User: The target is a CoA-binding domain-containing protein, and the binder is a 116-residue nanobody.

Target sequence: MADDIEWILNNSRKIAVVGISDKPDRDSYRVAKYLSDNGYEIIPVNPMIQEWNGKKAYPDILSIPESIDVVDVFRKPDAVPEIVNQAISKRVKAIWLQEGIEHPDSEKRAMANGLRVVSNRCMMKEHRKLHRK

Starting nanobody: QVQLQESGGGLVQAGGSLRLSCAASGNISSILLMGWYRQAPGKEREFVAGIYKERLIYADSVKGRFTISRDNAKNTVYLQMNSLKPEDTAVYYCAALLSTGGGLYWGQGTQVTVSS

Predicted starting complex, target first:
């Protein structure tokens, strides 16, 4: 996991943020904004919104027409199995489950398919640790 | 467990067509995704087209040129590849993802070569 954290942060450009909010006071908004400000391309995924920060939002991972490096998940654990199915189908490189989100069976399935997996961590906090100034 | 048998690859001139077939056997009732991926030399294996549950899904690079279809009676998925380009040259792999767990099950691959 620790070397996956550094690898993902250093080797990813396109991040699909699943469960992203358009409300600025939500963690999913703040983390996505931070990542966008630090050079990552955010692909917003939430069926309930039309756009995020001027970018078209998609209802799920399968509807994204381009390649995805990381799927960053802000959804409750029971949503994780379907998210992993779609991530495997799209052959994403990594899945990141944000703080409080774990699903061990789905994590094992993702890893068995060659995906790097991080769980129960904030992508923003880990990026700050790696770039501590 | 699922077994996948591909056929239909070959050499074709740019602008031509090929049709790939993939027959599935084994635990076919659990298939969520059945589709096609490709790998050019020195590149990562990438998604091309698939049927996920009942949705037809295409990579942008093949939309309008490739058509995926399924014959449920034969448990076979077809990829009709029209208007082929040299950049379509790759080994094409049939793959399946099962609802019961595990990862993508892969066929052995079939070479598609598009000459200019």
């Amino acid at each position: 996991m620790a070397d996956d954290i550094e690898w993902i942060l250093n080797n990813s450009r396109k991040i699909a943020v699943v469960g992203i909010s358009d409300k600025p006071d939500r963690d999913s908004y703040r983390v996505a904004k931070y990542l966008s400000d630090n050079g990552y391309e955010i692909i917003p995924v939430n069926p309930m919104i039309q756009e995020w920060n001027g970018k078209k939002a998609y209802p799920d991972i399968l509807s994204i027409p381009e390649s995805i490096d990381v799927v960053d998940v802000f959804r409750k654990p029971d949503a994780v199995p379907e998210i992993v199915n779609q991530a495997i189908s799209k052959r994403v490189k990594a899945i990141w489950l944000q703080e409080g989100i774990e699903h061990p069976d789905s994590e094992k399935r993702a890893m068995a398919n060659g995906l790097r997996v991080v769980s129960n961590r904030c992508m923003m906090k880990e990026h700050r640790k790696l770039h501590r100034k | 467990q699922v077994q996948l048998q591909e056929s239909g690859g070959g050499l074709v001139q740019a602008g031509g067509s090929l049709r790939l077939s993939c027959a599935a056997s084994g635990n076919i009732s659990s298939i969520l995704l059945m589709g096609w991926y490709r790998q050019a030399p020195g590149k990562e294996r990438e998604f091309v087209a698939g049927i996920y549950k009942e949705r037809l899904i295409y990579a942008d690079s093949v939309k309008g040129r490739f058509t995926i279809s399924r014959d449920n009676a034969k448990n076979t998925v077809y990829l009709q590849m029209n208007s082929l380009k040299p950049e379509d040259t790759a080994v094409y792999y049939c793959a399946a993802l099962l609802s019961t767990g595990g990862g993508l099950y892969w066929g052995q691959g079939t070479q598609v070569t598009v000459s200019s």

Where do they meet?

Expert: The site is mostly helical. It includes the target's hydrophobic L62 and I88, polar N85, S89 and N113, and charged E82 and R109, while its loops add D60, P65 and R91. Every structure here is modeled, and every binding outcome is a prediction from those models, not a measurement. Numbering runs sequentially along each chain, without an antibody scheme.

User: What does the nanobody mutation L97Q, in CDR3, do?

Expert: Predicted affinity decreases sharply. Leucine rests against the target's N85 and I88, whereas the glutamine variant has no reliable pose. A polar amide probably suits this partly greasy surface poorly, and L97 stays.

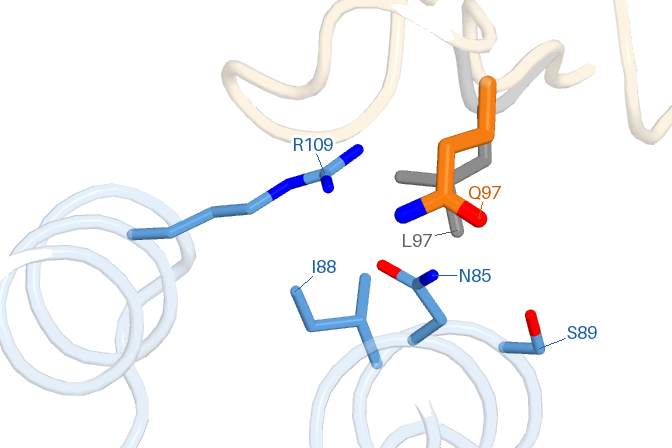
L97Q overlaid on the earlier pose, with the old side chain gray, the new one orange, and target N85, I88, S89 and R109 blue. Throughout, dashed lines are the polar contacts of just the one model drawn; the text counts only contacts that most of the models share.

User: What about Y52K in CDR2 with G103N in CDR3?

Expert: The pair is strongly disfavored by the calculation. In the starting design, Y52 lies against target L62 and E82 and hydrogen-bonds to E82, while G103 only grazes target N113. The variant cannot be placed with confidence. Losing the ring is a plausible cause, but this round does not separate the mutations.

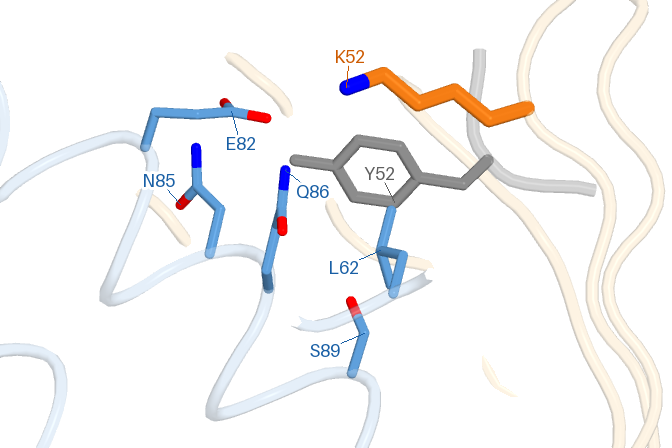
Y52K on the earlier pose, with target L62, E82, N85, Q86 and S89.

User: And Y52N with G101E in CDR3?

Expert: This variant is far less likely to bind than the start, by the model, and has no dependable pose. Asparagine lacks tyrosine's reach and broad face. G101 only brushes target R109, and any attraction between glutamate and that arginine does not rescue the pair.

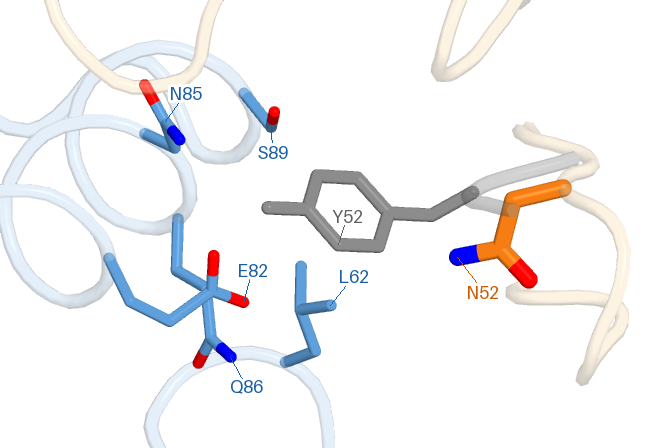
Y52N on the earlier pose, near target L62, E82 and N85.

User: How does K53R in CDR2 fare?

Expert: It is predicted to diminish binding greatly. K53 forms a salt bridge with target E82. Arginine keeps the charge, yet no convincing pose emerges, so the size or shape of the charged group may matter too.

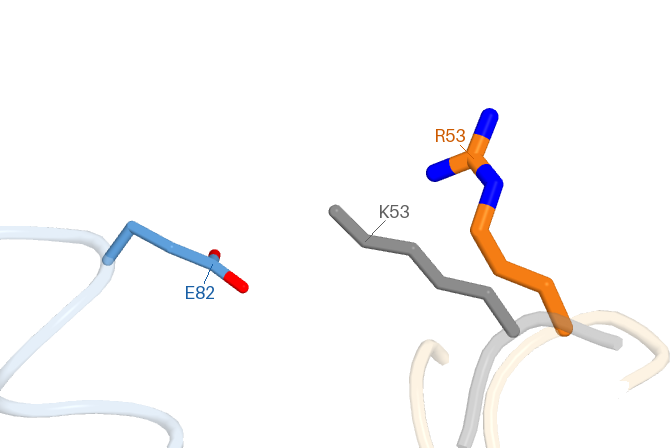
K53R on the earlier pose, beside target E82.

User: What if L97Q comes with S99E, also in CDR3?

Expert: Predicted affinity decreases steeply from the start. S99 has only a glancing contact with target R109, and the variant has no trustworthy pose in which to look for a new salt bridge. Replacing the leucine against target N85 and I88 is already very costly alone, so the effect of S99E is unclear.

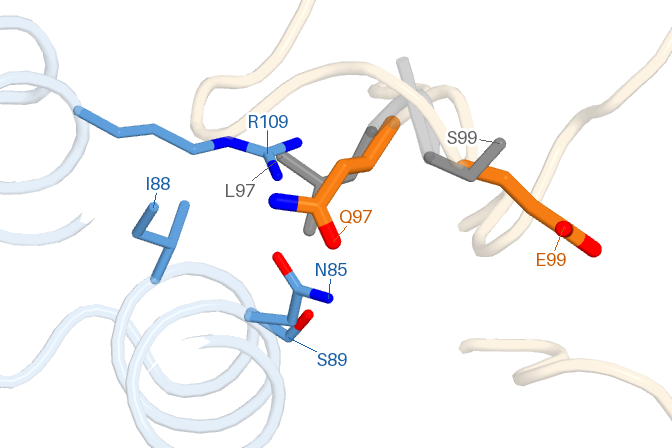
L97Q and S99E on the earlier pose, with target N85, I88, S89 and R109.

User: What happens with G103L?

Expert: Predicted affinity increases, making this the best design so far. Where glycine hardly reaches target N113, leucine settles against both A112 and N113, although the binder's G102 loses a backbone hydrogen bond to target R109. The added nonpolar contact may help in this setting, as may a change in the loop's shape.

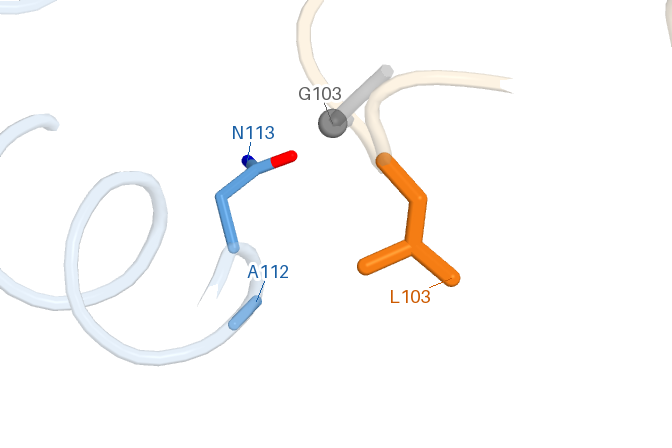
G103L with target A112 and N113.

User: With L103 carried forward, what do Y52H and the CDR3 mutation L104E do?

Expert: They are heavily disfavored by the calculation, leaving the pose uncertain. In the best design so far, Y52 spans target L62, E82, N85 and S89, while L104 leans on target I88 and hydrogen-bonds through its backbone to N113. Either a smaller ring at 52 or a charge beside that isoleucine could be responsible.

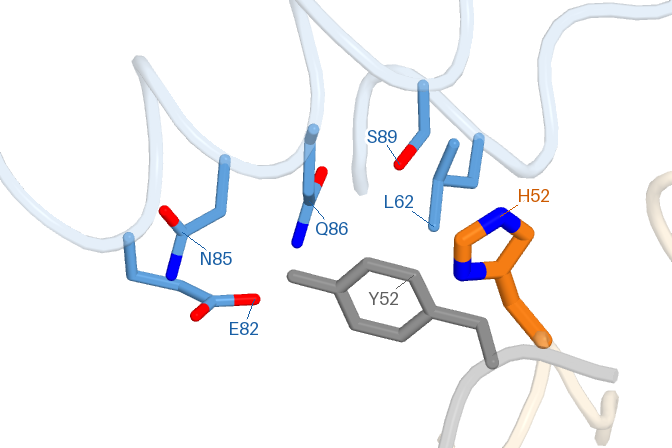
Y52H with target L62, E82, N85, Q86 and S89.

User: And Y52Q alone?

Expert: By the model, it is much less likely to bind, and no reliable pose remains. Glutamine could in principle hydrogen-bond to target E82 as tyrosine does, which suggests that the ring's shape and broad packing matter.

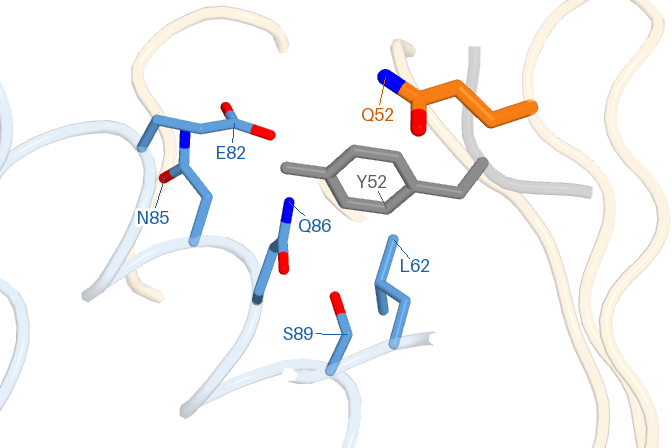
Y52Q on the earlier pose, near target L62, E82, N85 and S89.

User: What about L32Y in CDR1 together with G101S?

Expert: The combination is predicted to diminish binding substantially. L32 touches target N85; tyrosine keeps that contact and adds packing and a hydrogen bond with target E82. S101, like glycine, merely skims target R109. These contacts do not explain the loss, and neither mutation is kept.

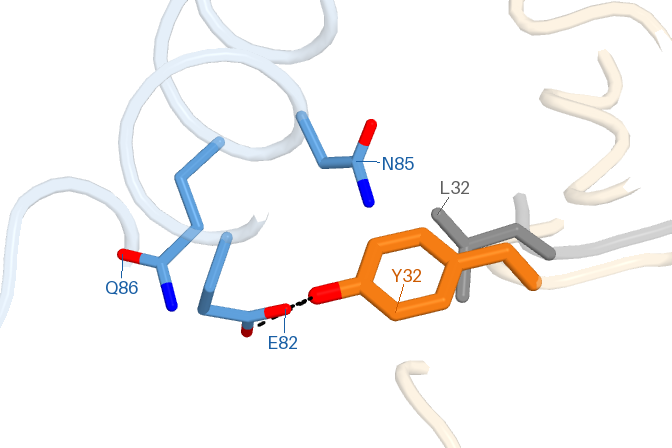
L32Y with target E82, N85 and Q86.

User: How does Y52M compare with the best design so far?

Expert: Predicted affinity decreases markedly. Methionine lies against target Q86 in place of tyrosine's wider contacts, and the pose shifts. The binder's R55 takes over the salt bridge to target E82 from K53, and its F47 meets target L62. Meanwhile, target R91 loses its packing with binder Y37 and sits near the like charge of binder R45. A flexible hydrophobic chain apparently cannot hold the arrangement that tyrosine does.

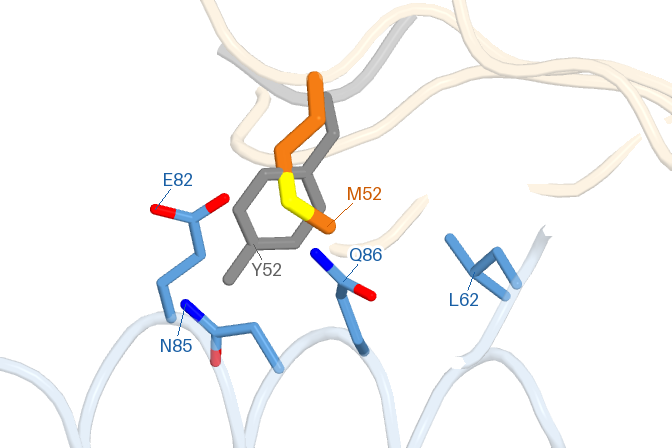
Y52M with the old binder overlaid on the new pose, near target L62, E82, N85 and Q86.

User: What does L104Q do?

Expert: It is strongly disfavored by the calculation. Leucine's contact with target I88 and its backbone hydrogen bond to N113 both disappear, and glutamine finds no lasting partner in a different pose. The hydrophobic side chain probably helps hold this stretch of CDR3 in place.

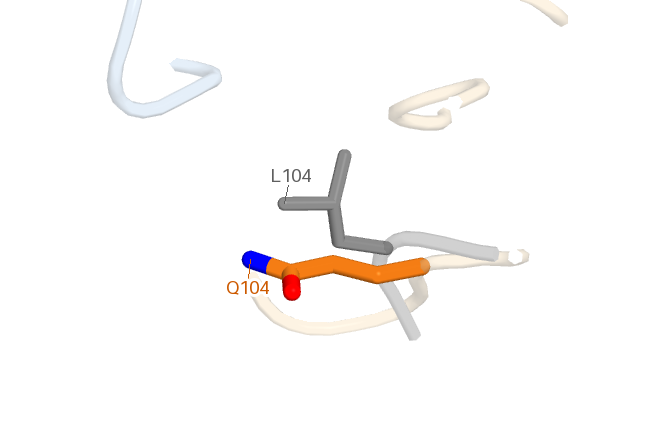
L104Q with the old binder overlaid on the new pose.

User: And I57Y in CDR2?

Expert: It is predicted to boost binding, and joins L103 in the best design so far. Isoleucine contacts only target L62, whereas tyrosine covers the target's D60, L62 and S63 and hydrogen-bonds to that aspartate. A ring tipped with a hydroxyl seems well matched to this mixed surface. Elsewhere, binder F47 gains contact with target L62, while binder R55 loses a hydrogen bond to target S63 and binder L97 loses its packing against target I88.

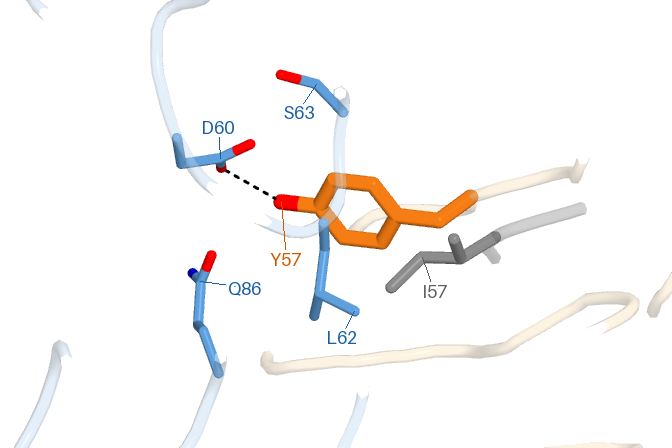
I57Y with target D60, L62, S63 and Q86.

User: What comes of adding A59I in CDR2 and L98Y in CDR3?

Expert: The pair is favored by the calculation, and both are carried forward. A59 scarcely reaches target P65, but isoleucine sits against its nonpolar ring. L98 has no consistent partner at this stage, and tyrosine only grazes target R109. Binder L97 also regains target I88. The proline contact is a plausible contributor, though neither mutation is tested alone.

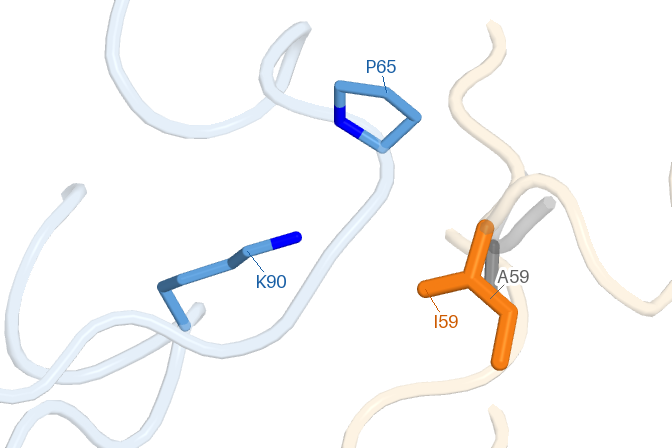
A59I with target P65 and K90.

User: How about Y57H with L97D?

Expert: That design is far less likely to bind, by the model, and cannot be confidently positioned. Histidine may not reproduce tyrosine's contacts with target D60, L62 and S63, while aspartate would put a charge where leucine meets target N85 and I88. Either or both could matter.

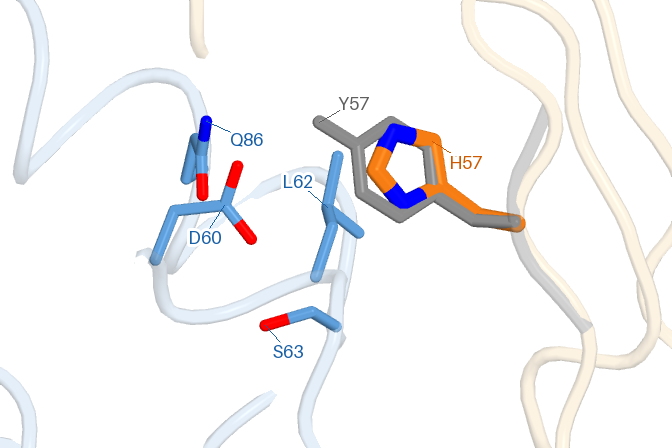
Y57H on the earlier pose, with target D60, L62, S63 and Q86.

User: And L97N by itself?

Expert: Predicted affinity decreases greatly, with no dependable pose. Asparagine is close to leucine in size, so the result suggests that the spot beside target N85 and I88 calls for a nonpolar side chain.

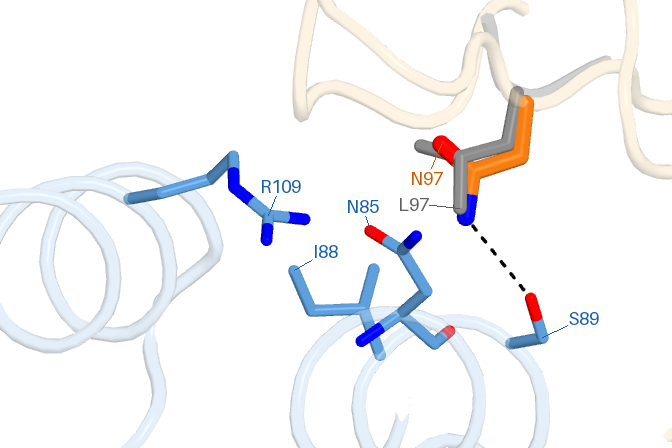
L97N with target N85, I88, S89 and R109.

User: What happens with L103G, which restores the original residue?

Expert: Predicted affinity is about unchanged, and the best design so far keeps L103. Glycine gives up the packing against target A112 and N113, only brushing I88 and N113. Binder L97 loses target I88, and binder L104 trades its backbone hydrogen bond to target N113 for contact with R91. Leucine's earlier advantage thus seems to depend on the rest of the interface.

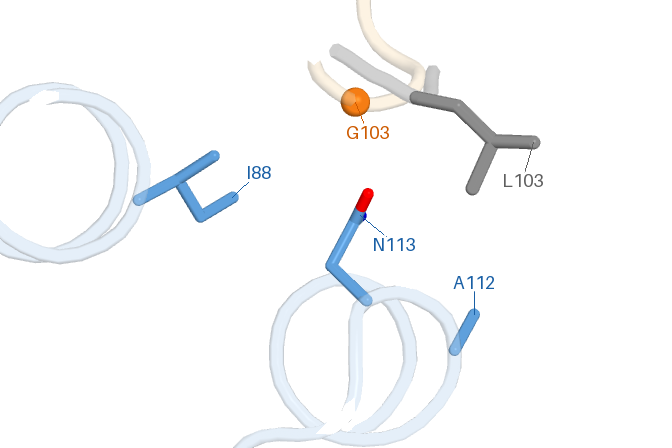
L103G with target I88, A112 and N113.

User: What about L97W with Y98H?

Expert: Together they are predicted to diminish binding severely, and no credible pose results. Tryptophan may be too bulky for leucine's place against target N85 and I88. Y98 makes only slight contact with target R109, but an effect of the histidine cannot be excluded.

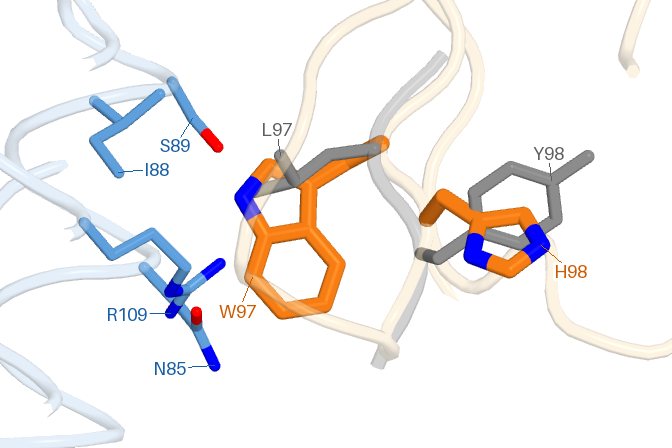
L97W and Y98H on the earlier pose, with target N85, I88, S89 and R109.

User: Which design comes out best overall?

Expert: The one carrying I57Y, A59I, L98Y and G103L. Its predicted affinity is far higher than the start's, and its interface is modeled with confidence.

Final sequence: QVQLQESGGGLVQAGGSLRLSCAASGNISSILLMGWYRQAPGKEREFVAGIYKERLYYIDSVKGRFTISRDNAKNTVYLQMNSLKPEDTAVYYCAALYSTGGLLYWGQGTQVTVSS

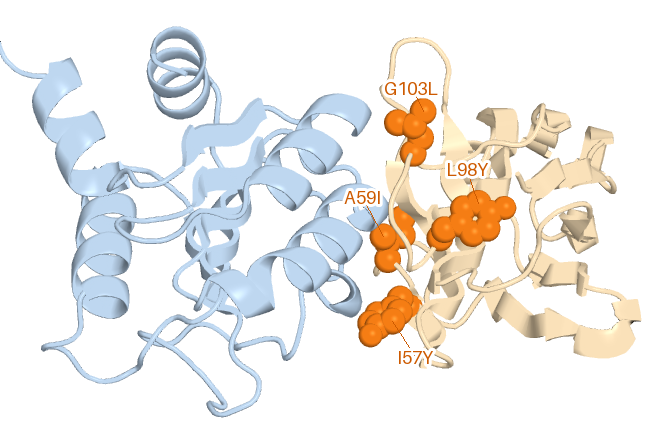
The final complex, with the target pale blue, the binder pale orange, and side chains that differ from the start as orange spheres.

User: So what does this target want from a binder?

Expert: In CDR2, the predictions favor tyrosines that combine packing with a hydrogen bond to an acid: Y52 at target L62 and E82, and Y57 at target L62 and D60. Beside them, binder K53 and R55 form salt bridges with target E82 and D60, respectively. In CDR3, they favor medium-sized hydrophobic side chains, L97 and L104, around target I88.

The binder's I59, against target P65, is favored together with Y98, while its L103 appears dispensable in the final setting. Binder L32 and L33 meet target N85 and S89, and framework Y37, R45 and W106 gather around target R91, though none of these is tested alone.

The predictions argue against replacing the binder's Y52, putting polar side chains at 97 or 104, or exchanging K53 for arginine, and possibly against a bulky ring at 97.